The target is a PH domain-containing protein from Rhodobacterales, and the sequence shown may be one domain of it.

Target sequence: MAETDLKPDRSAYVRAHAWMAVIGMGGAMAVLWAVDSPHIWTGAAGGLAAIALRGWYMASEELAVVWTLTDTALTGPAERNIPLTQIKTTRAMGSYVQVITRTGDKHLIKYQADPAATLHAIERAKA

The site has a largely hydrophobic helical face, running from M20 to V35 and across A50, I51 and L53. It turns more polar around R54, E61 and E62, and continues onto strands and a loop that carry R80, Y96 and K106 through Y111.

The binder is a 64-residue minibinder whose two helices lie against the target's helices, while the loop between them reaches the strands. Structures and outcomes alike are computed rather than measured, so read every effect on binding as a prediction.

Starting design and first baseline: QPLLLLRRRRITAAVKKIVKFLFNLPNIGADPDVEPPFVRERRERWERFFASAFAARVVHQAEA

The predicted pose of the binder on its target:
């Protein structure tokens, strides 16, 4: 039985949180600027700390989510089983691969080292 | 002091929306019902913590 594990990549996880940190730092500074705070620069520190802690705290859970691609189905944690015939659309979204079923359910295979390779593997199995 | 209380509520609501948006960016493009419950519970716990802490800080800065 051919099975391919679509494991999350730690480097992709870190890169995603780096972008979130930039957004979080900017957003926090903008909020403090909007309320005329003299301490706008503390927004950068706060935003960075929040995202770093989120990244650290969530890493053990997010990096444990492994989808498995078989000849007949794409299976994931929490008893998710998507028959390949039910996959309507697959697309890459940054480091994610989005899988949309024929019933309209949207699933993400997150933090892939090579999302294009993951996408192509799913498409080959579907065919 | 109704104007002060209303301003505090507006700031708090805005901060909570921003923190919620930021903490849910990794799930953009996914249905919320398909996320494993243990992942969602941990994310929401940290979301509430940082939203409360940052909202309190921003309100304090706005009133100083």
């Amino acid at each position: 039985m051919a099975e391919t594990d679509l494991k999350p990549d730690r480097s992709a996880y870190v890169r995603a949180h780096a972008w979130m940190a930039v957004i979080g730092m900017g957003g926090a500074m903008a909020v403090l600027w909007a309320v005329d705070s003299p301490h706008i620069w503390t927004g950068a520190a706060g935003g960075l700390a929040a995202i770093a802690l989120r990244g650290w705290y969530m890493a053990s859970e997010e990096l444990a989510v492994v989808w498995t691609l078989t000849d007949t189905a794409l299976t994931g944690p929490a008893e998710r089983n998507i028959p390949l015939t039910q996959i309507k659309t697959t697309r890459a979204m940054g480091s994610y691969v989005q899988v949309i079923t024929r019933t309209g359910d949207k699933h993400l295979i997150k933090y892939q080292a090579d999302p294009a390779a993951t996408l192509h593997a799913i498409e080959r199995a579907k065919a | 002091q109704p104007l002060l209380l209303l301003r505090r509520r507006r700031i708090t609501a805005a901060v909570k929306k921003i923190v919620k948006f930021l903490f849910n960016l990794p799930n953009i493009g996914a249905d919320p019902d398909v996320e494993p419950p243990f992942v969602r519970e941990r994310r929401e716990r940290w979301e509430r913590f940082f939203a409360s802490a940052f909202a309190a800080r921003v309100v304090h800065q706005a009133e100083a």

## Step 1: V34→D

With V34→D in the binder's loop, the design ranks far higher than the start. Valine rests against target H107 and hydrogen-bonds through its backbone to target R80. Aspartate keeps both contacts and adds hydrogen bonds to H107 and the backbone of target L108. The gain probably comes from giving these polar groups a partner, although binder L25 also comes to touch target I23, and binder P36 and F38 meet target V65. D34 is carried forward.

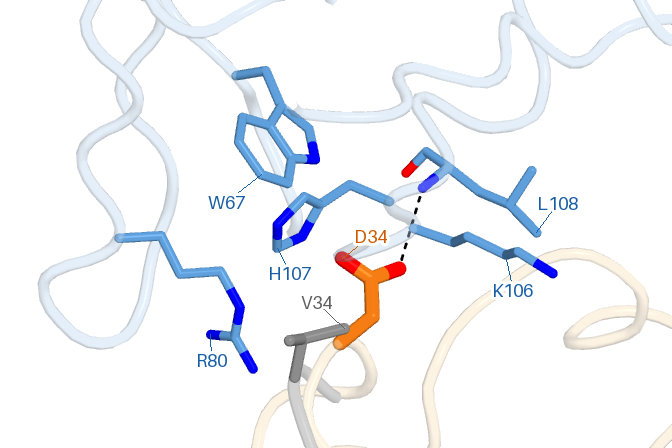
V34→D, with the old side chain in gray, the new one in orange, and target W67, R80, K106, H107 and L108 in blue. The close-ups each come from a single predicted structure, whose polar contacts are dashed; some don't hold up in repeat predictions, and the text doesn't count them.

## Step 2: L25→W

The loop substitution L25→W is predicted to diminish binding. Leucine touches target I23, whereas tryptophan spreads across target W19, M20 and I23. Elsewhere, binder R42 loses its contacts with target Y57 and S60, and binder F54 replaces binder F50 against target A50. The bulky ring may buy local contact at the cost of how the second helix sits. The baseline keeps L25.

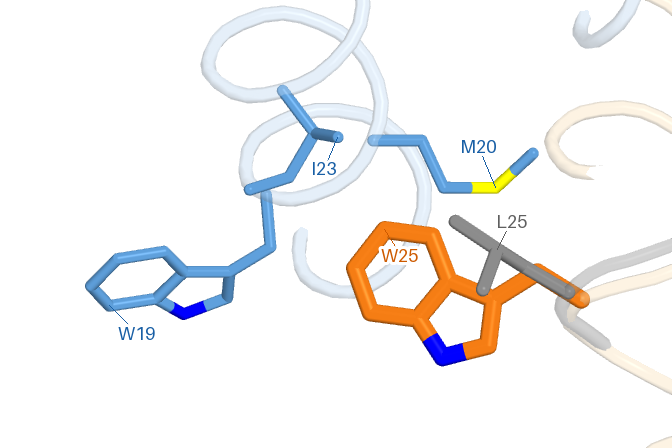
L25→W beside target W19, M20 and I23.

## Step 3: I18→F

I18→F, in the first helix, is expected to give a stronger binder. Isoleucine only grazes target V31, while phenylalanine lies against target G24 and G27. Glycines have no side chain and leave a shallow stretch of helix exposed, which a flat ring plausibly covers better than a shorter, branched residue. Binder L25 also gains contact with target M20, and binder R42 loses its packing against target Y57. F18 joins the baseline.

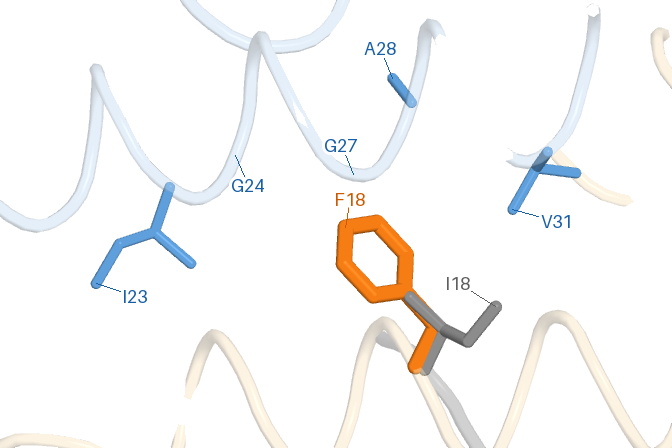
I18→F with target I23, G24, G27, A28 and V31.

## Step 4: R57→Y

In the binder's second helix, R57→Y is predicted to stabilize the complex. Arginine offers a hydrogen bond to target T42. Tyrosine preserves that bond and also settles against target L32 and T42, so a ring with a polar tip appears to suit this mixed surface. Binder R42 also regains its packing against the target's own Y57. The substitution is kept.

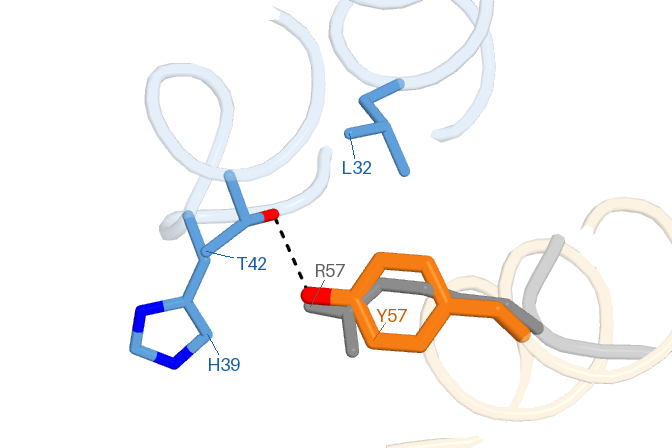
Binder R57→Y near target L32, H39 and T42.

## Step 5: P37→Y

P37→Y, at the start of the second helix, ranks about level with the baseline. Neither proline nor tyrosine makes lasting contact with the target, which probably explains the indifference. Binder P36 picks up target P77, while binder D34 loses its backbone bond to target R80 and binder R42 its packing against target Y57. P37 stays.

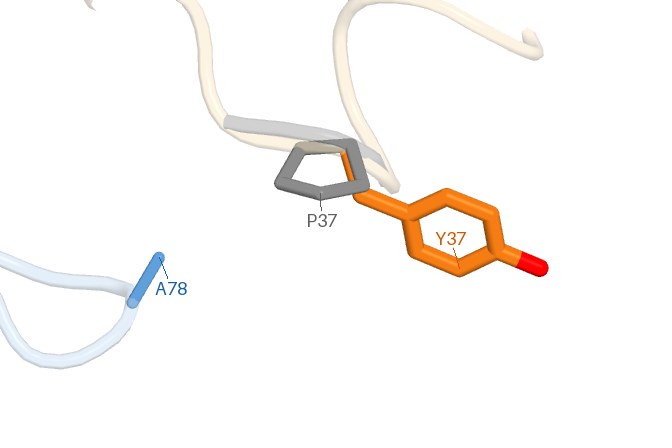
P37→Y shown with target A78.

## Step 6: F18→S

The first-helix variant F18→S is expected to be a weaker binder. Phenylalanine covers target G24, G27 and A28, but serine holds no consistent contact, and binder L25 also slips off target M20 and I23. Together with the isoleucine comparison, this suggests that position 18 needs enough reach and surface to cover the glycine patch. The baseline retains F18.

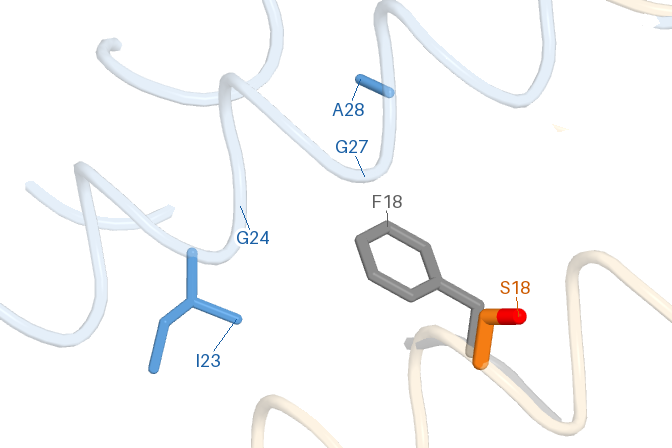
F18→S opposite target I23, G24, G27 and A28.

## Step 7: D31→P

D31→P, in the loop, is predicted to destabilize the complex greatly. Although aspartate sits near the like charge of target D105, it lies against D105 and K106 and hydrogen-bonds to the K106 backbone, including a link between the two main chains. Proline scarcely reaches K106. It has no amide hydrogen and restricts the backbone, so it probably cannot sustain this pairing.

The effects spread: binder D34 loses its hydrogen bonds to target R80 and H107, and binder F23 its packing against target R54. New contacts from binder P26 and A30 do not compensate, and D31 remains.

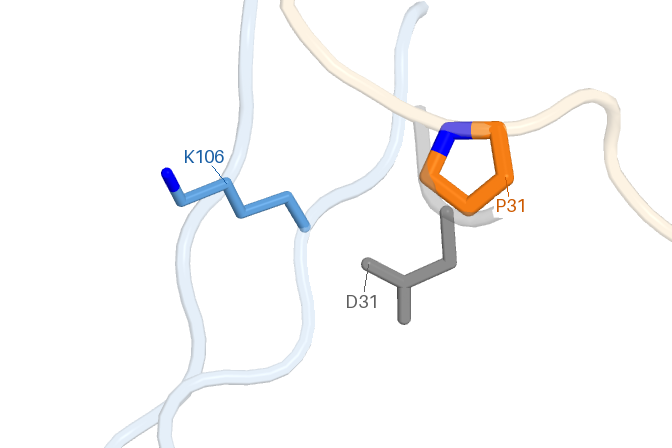
D31→P at target K106, with the old binder laid onto the new pose.

## Step 8: P26→D

Predicted binding is essentially unchanged by P26→D in the loop. Proline leans on target M20 and R54. Aspartate instead forms salt bridges with target R54 and K110, hydrogen-bonds to target Y111 and touches target Y96, keeping the backbone bond to K110. It also brings a negative charge close to target E62. That repulsion, with the cost of taking a carboxylate out of water, may cancel the gains. The substitution is not adopted.

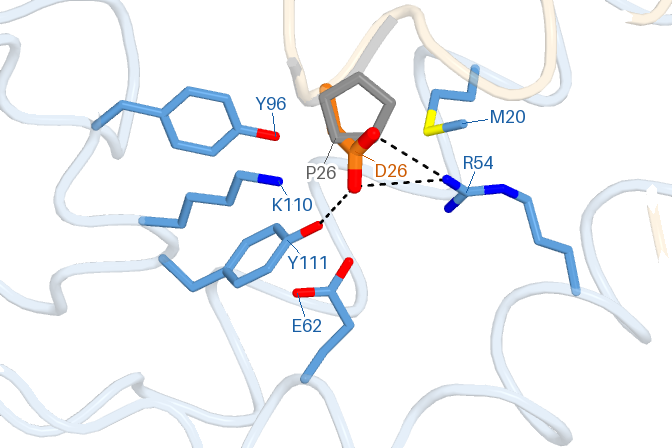
P26→D among target M20, R54, E62, Y96, K110 and Y111.

## Step 9: F38→H

F38→H, in the second helix, leaves the ranking about where it was. Phenylalanine rests against target E61, and histidine hydrogen-bonds to the same residue. Exchanging packing for a polar contact seems to be an even trade here, and the baseline keeps F38.

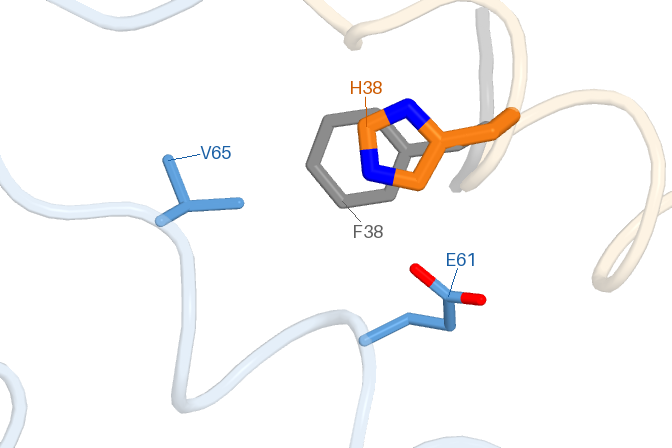
F38→H next to target E61 and V65.

## Step 10: Y57→F

The binder carrying Y57→F in its second helix ranks lower. The ring still meets target L32, but without the hydroxyl it neither bonds to nor touches target T42. This points to the hydroxyl as a useful part of the side chain. Arginine supplies the hydrogen bond and phenylalanine the L32 contact, but of the three only tyrosine supplies both, and it stays.

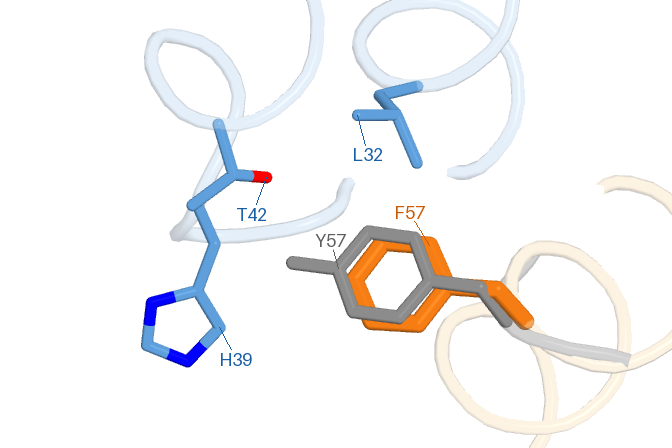
Binder Y57→F with target L32, H39 and T42.

## Step 11: P26→N/W46→L

The pair P26→N/W46→L, in the loop and second helix, is predicted to boost binding. Asparagine exchanges proline's packing against target M20 and R54 for hydrogen bonds to target R54, E62 and Y111. It also touches target Y96 and keeps the backbone bond to target K110. A neutral amide both donates and accepts hydrogen bonds, so it may fit these mixed charges better than aspartate does.

Leucine preserves tryptophan's contact with target Y57 and adds target R54, while binder R45 gains a hydrogen bond to target Y57. Neither substitution is tested alone, so the credit cannot be divided. Both enter the baseline.

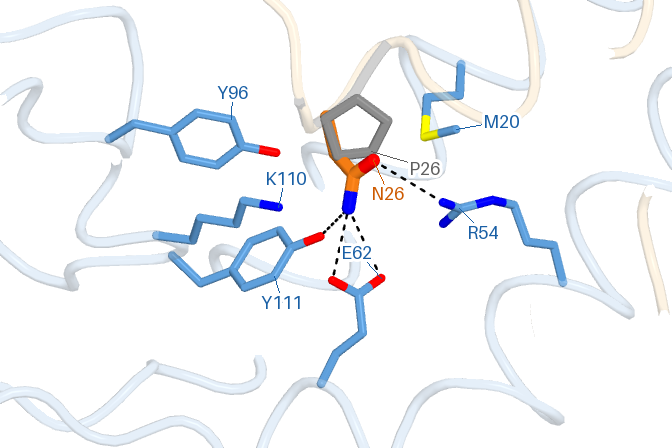
P26→N among target M20, R54, E62, Y96, K110 and Y111.

## Step 12: N27→S/F38→H

Combining N27→S/F38→H, in the loop and second helix, has no clear effect on predicted stability. Serine gives up asparagine's hydrogen bond to target K110 and only brushes target L108 and K110. Histidine replaces packing against target E61 and V65 with a hydrogen bond to E61. Among other shifts, binder E35 gains a salt bridge to target K110, which may offset losses such as binder N26's contacts with target Y96 and Y111. Neither substitution is kept.

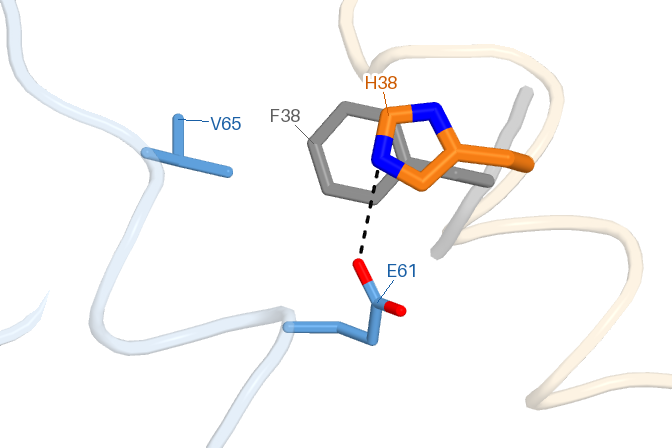
F38→H alongside target E61 and V65.

## Step 13: A30→F

A30→F, in the loop, is expected to make a weaker binder. Both side chains touch target L108, so the ring finds no new partner. Meanwhile binder D31 stops resting against target D105 and K106, and binder D34 trades its backbone bond to target R80 for a salt bridge. The added bulk probably disturbs the loop's fit along the strand. A30 is retained.

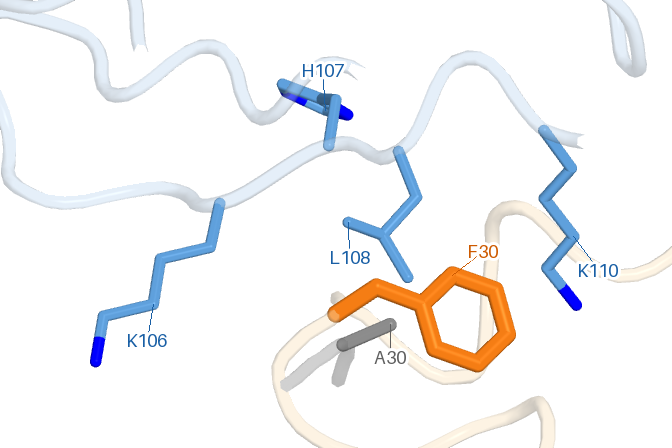
A30→F beside target K106, H107, L108 and K110.

## Step 14: R42→I

With R42→I in the second helix, the design ranks about the same. Arginine forms a salt bridge with target E61, hydrogen-bonds to target S60 and the target Y57 backbone, and lies along target Y57, M58 and E61. Isoleucine keeps only the packing against Y57 and E61. Binder R45 also loses its bond to target Y57, while binder D34 gains a salt bridge to target R80. The contacts do not readily explain why the losses cost so little. R42 stays.

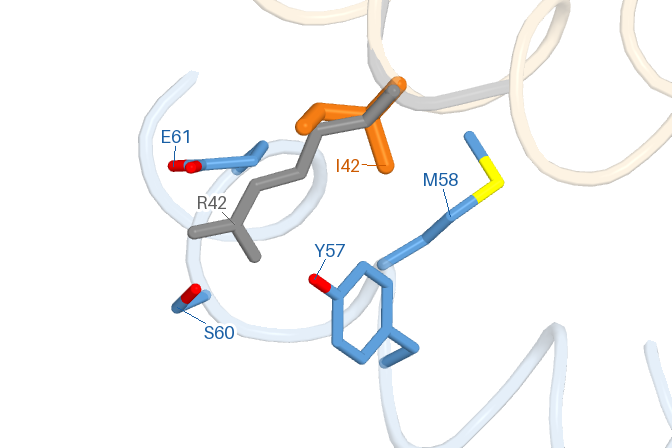
R42→I with target Y57, M58, S60 and E61.

## Step 15: F18→Y/F23→Q

The first-helix pair F18→Y/F23→Q is predicted to bind about as well as the baseline. Tyrosine stays against target G27 and A28 and hydrogen-bonds to the backbone of target G24 and A28. Glutamine loses phenylalanine's packing against target I51 and R54, but keeps the backbone bond to R54 and adds one from its side chain. The substitutions could each be neutral or could offset each other. Neither is carried forward.

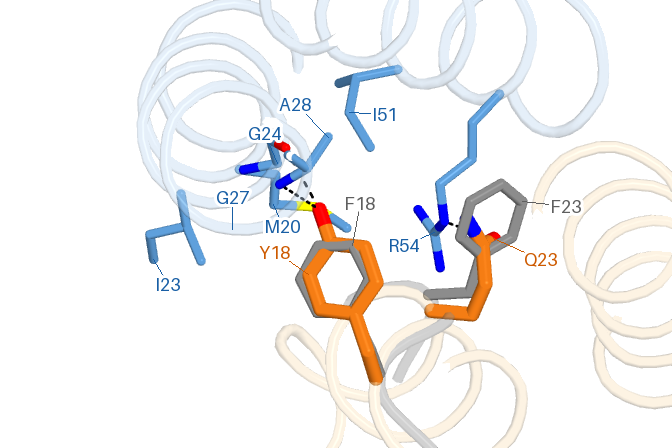
F18→Y/F23→Q with target M20, I23, G24, G27, A28, I51 and R54.

## Step 16: L22→I/D34→Y

L22→I/D34→Y, in the first helix and loop, is predicted to destabilize the complex. Isoleucine meets target I23, G24 and I51, just as leucine does. Tyrosine spreads over target W67, R80, H107 and L108 and keeps the bonds to R80 and L108, but lacks aspartate's hydrogen bond to H107. Valine lacks it too, making that loss a plausible cause, although isoleucine's different shape could also contribute. The baseline is unchanged.

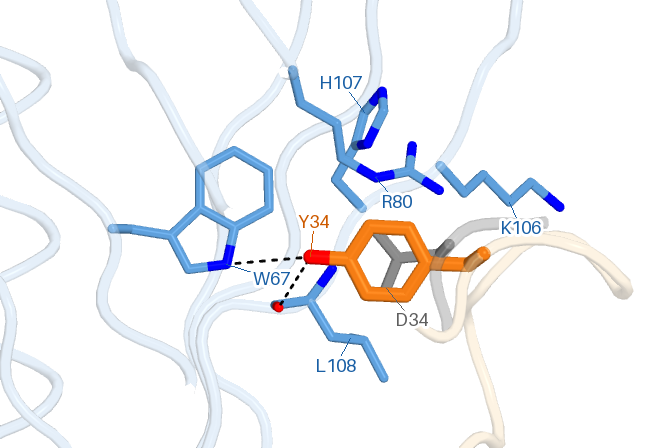
D34→Y among target W67, R80, K106, H107 and L108.

## Step 17: P36→Y

The loop substitution P36→Y ranks on a par with the baseline. Proline touches target V65. Tyrosine additionally reaches target P77, A78 and R80 and bonds to the P77 backbone, while binder D34 gains a salt bridge to R80. The wider footprint brings no predicted benefit, perhaps because the loop gives up proline's rigidity. P36 remains.

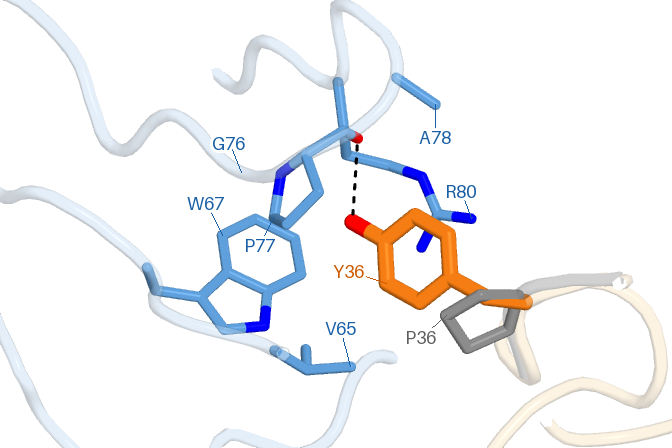
P36→Y near target V65, W67, G76, P77, A78 and R80.

## Step 18: F54→Y

F54→Y, in the binder's second helix, is expected to leave binding much as it is. Both rings lie against target A28 and V31, and tyrosine adds contact with target L32 and a hydrogen bond to the A28 backbone. That bond may only repay the cost of removing the hydroxyl from water. The binder keeps F54.

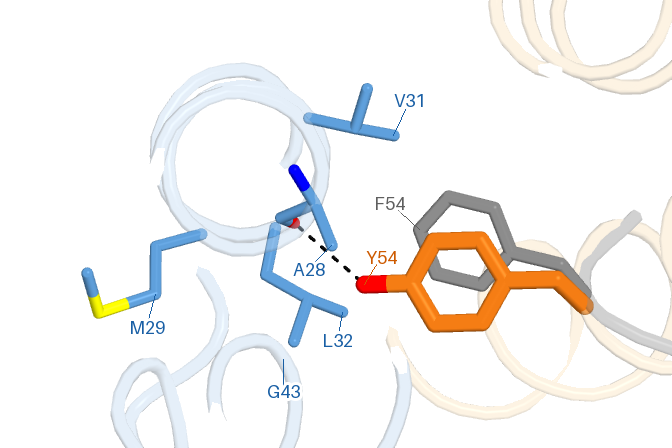
Binder F54→Y with target A28, M29, V31, L32 and G43.

## The resulting design

The best design overall is the baseline set in step 11. It carries I18→F/P26→N/V34→D/W46→L/R57→Y and ranks far higher than the start, with a confidently modeled interface.

Final sequence: QPLLLLRRRRITAAVKKFVKFLFNLNNIGADPDDEPPFVRERRERLERFFASAFAAYVVHQAEA

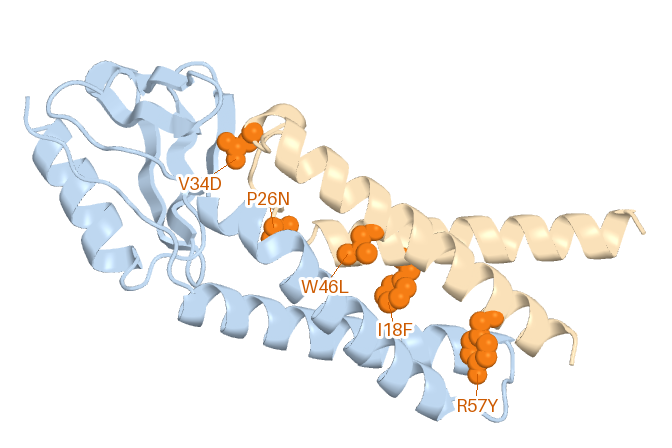
The whole final complex, with the target in pale blue, the binder in pale orange and the side chains that differ from the start as orange spheres.

## What this target wants from a binder

The predictions favor a loop that fits closely along target K106 through L108, where the largest effects arise. Binder position 34 does best with aspartate, which bonds to target H107 and the L108 backbone. Position 31 appears to need a backbone able to pair with target K106, and position 30 prefers small alanine to phenylalanine.

On the helical face, they favor an aromatic ring at binder position 18 over target G24 and G27, and tyrosine at binder position 57 to engage both target L32 and T42. Binder L22, F23, F50, F54 and V58 provide the surrounding hydrophobic contact. Binder N26 and L46 are favored as a pair, placing a neutral amide between target R54 and E62 and an aliphatic side chain against target R54 and Y57.

In the binder, the predictions argue against proline at 31, bulky rings at 25 and 30, serine at 18, removing the hydroxyl at 57, and the combination L22→I/D34→Y. Positions 36, 37, 38, 42 and 54 tolerate the substitutions tried without improving. Extra contact alone is a poor guide on this target, especially when it comes with losses elsewhere in the interface.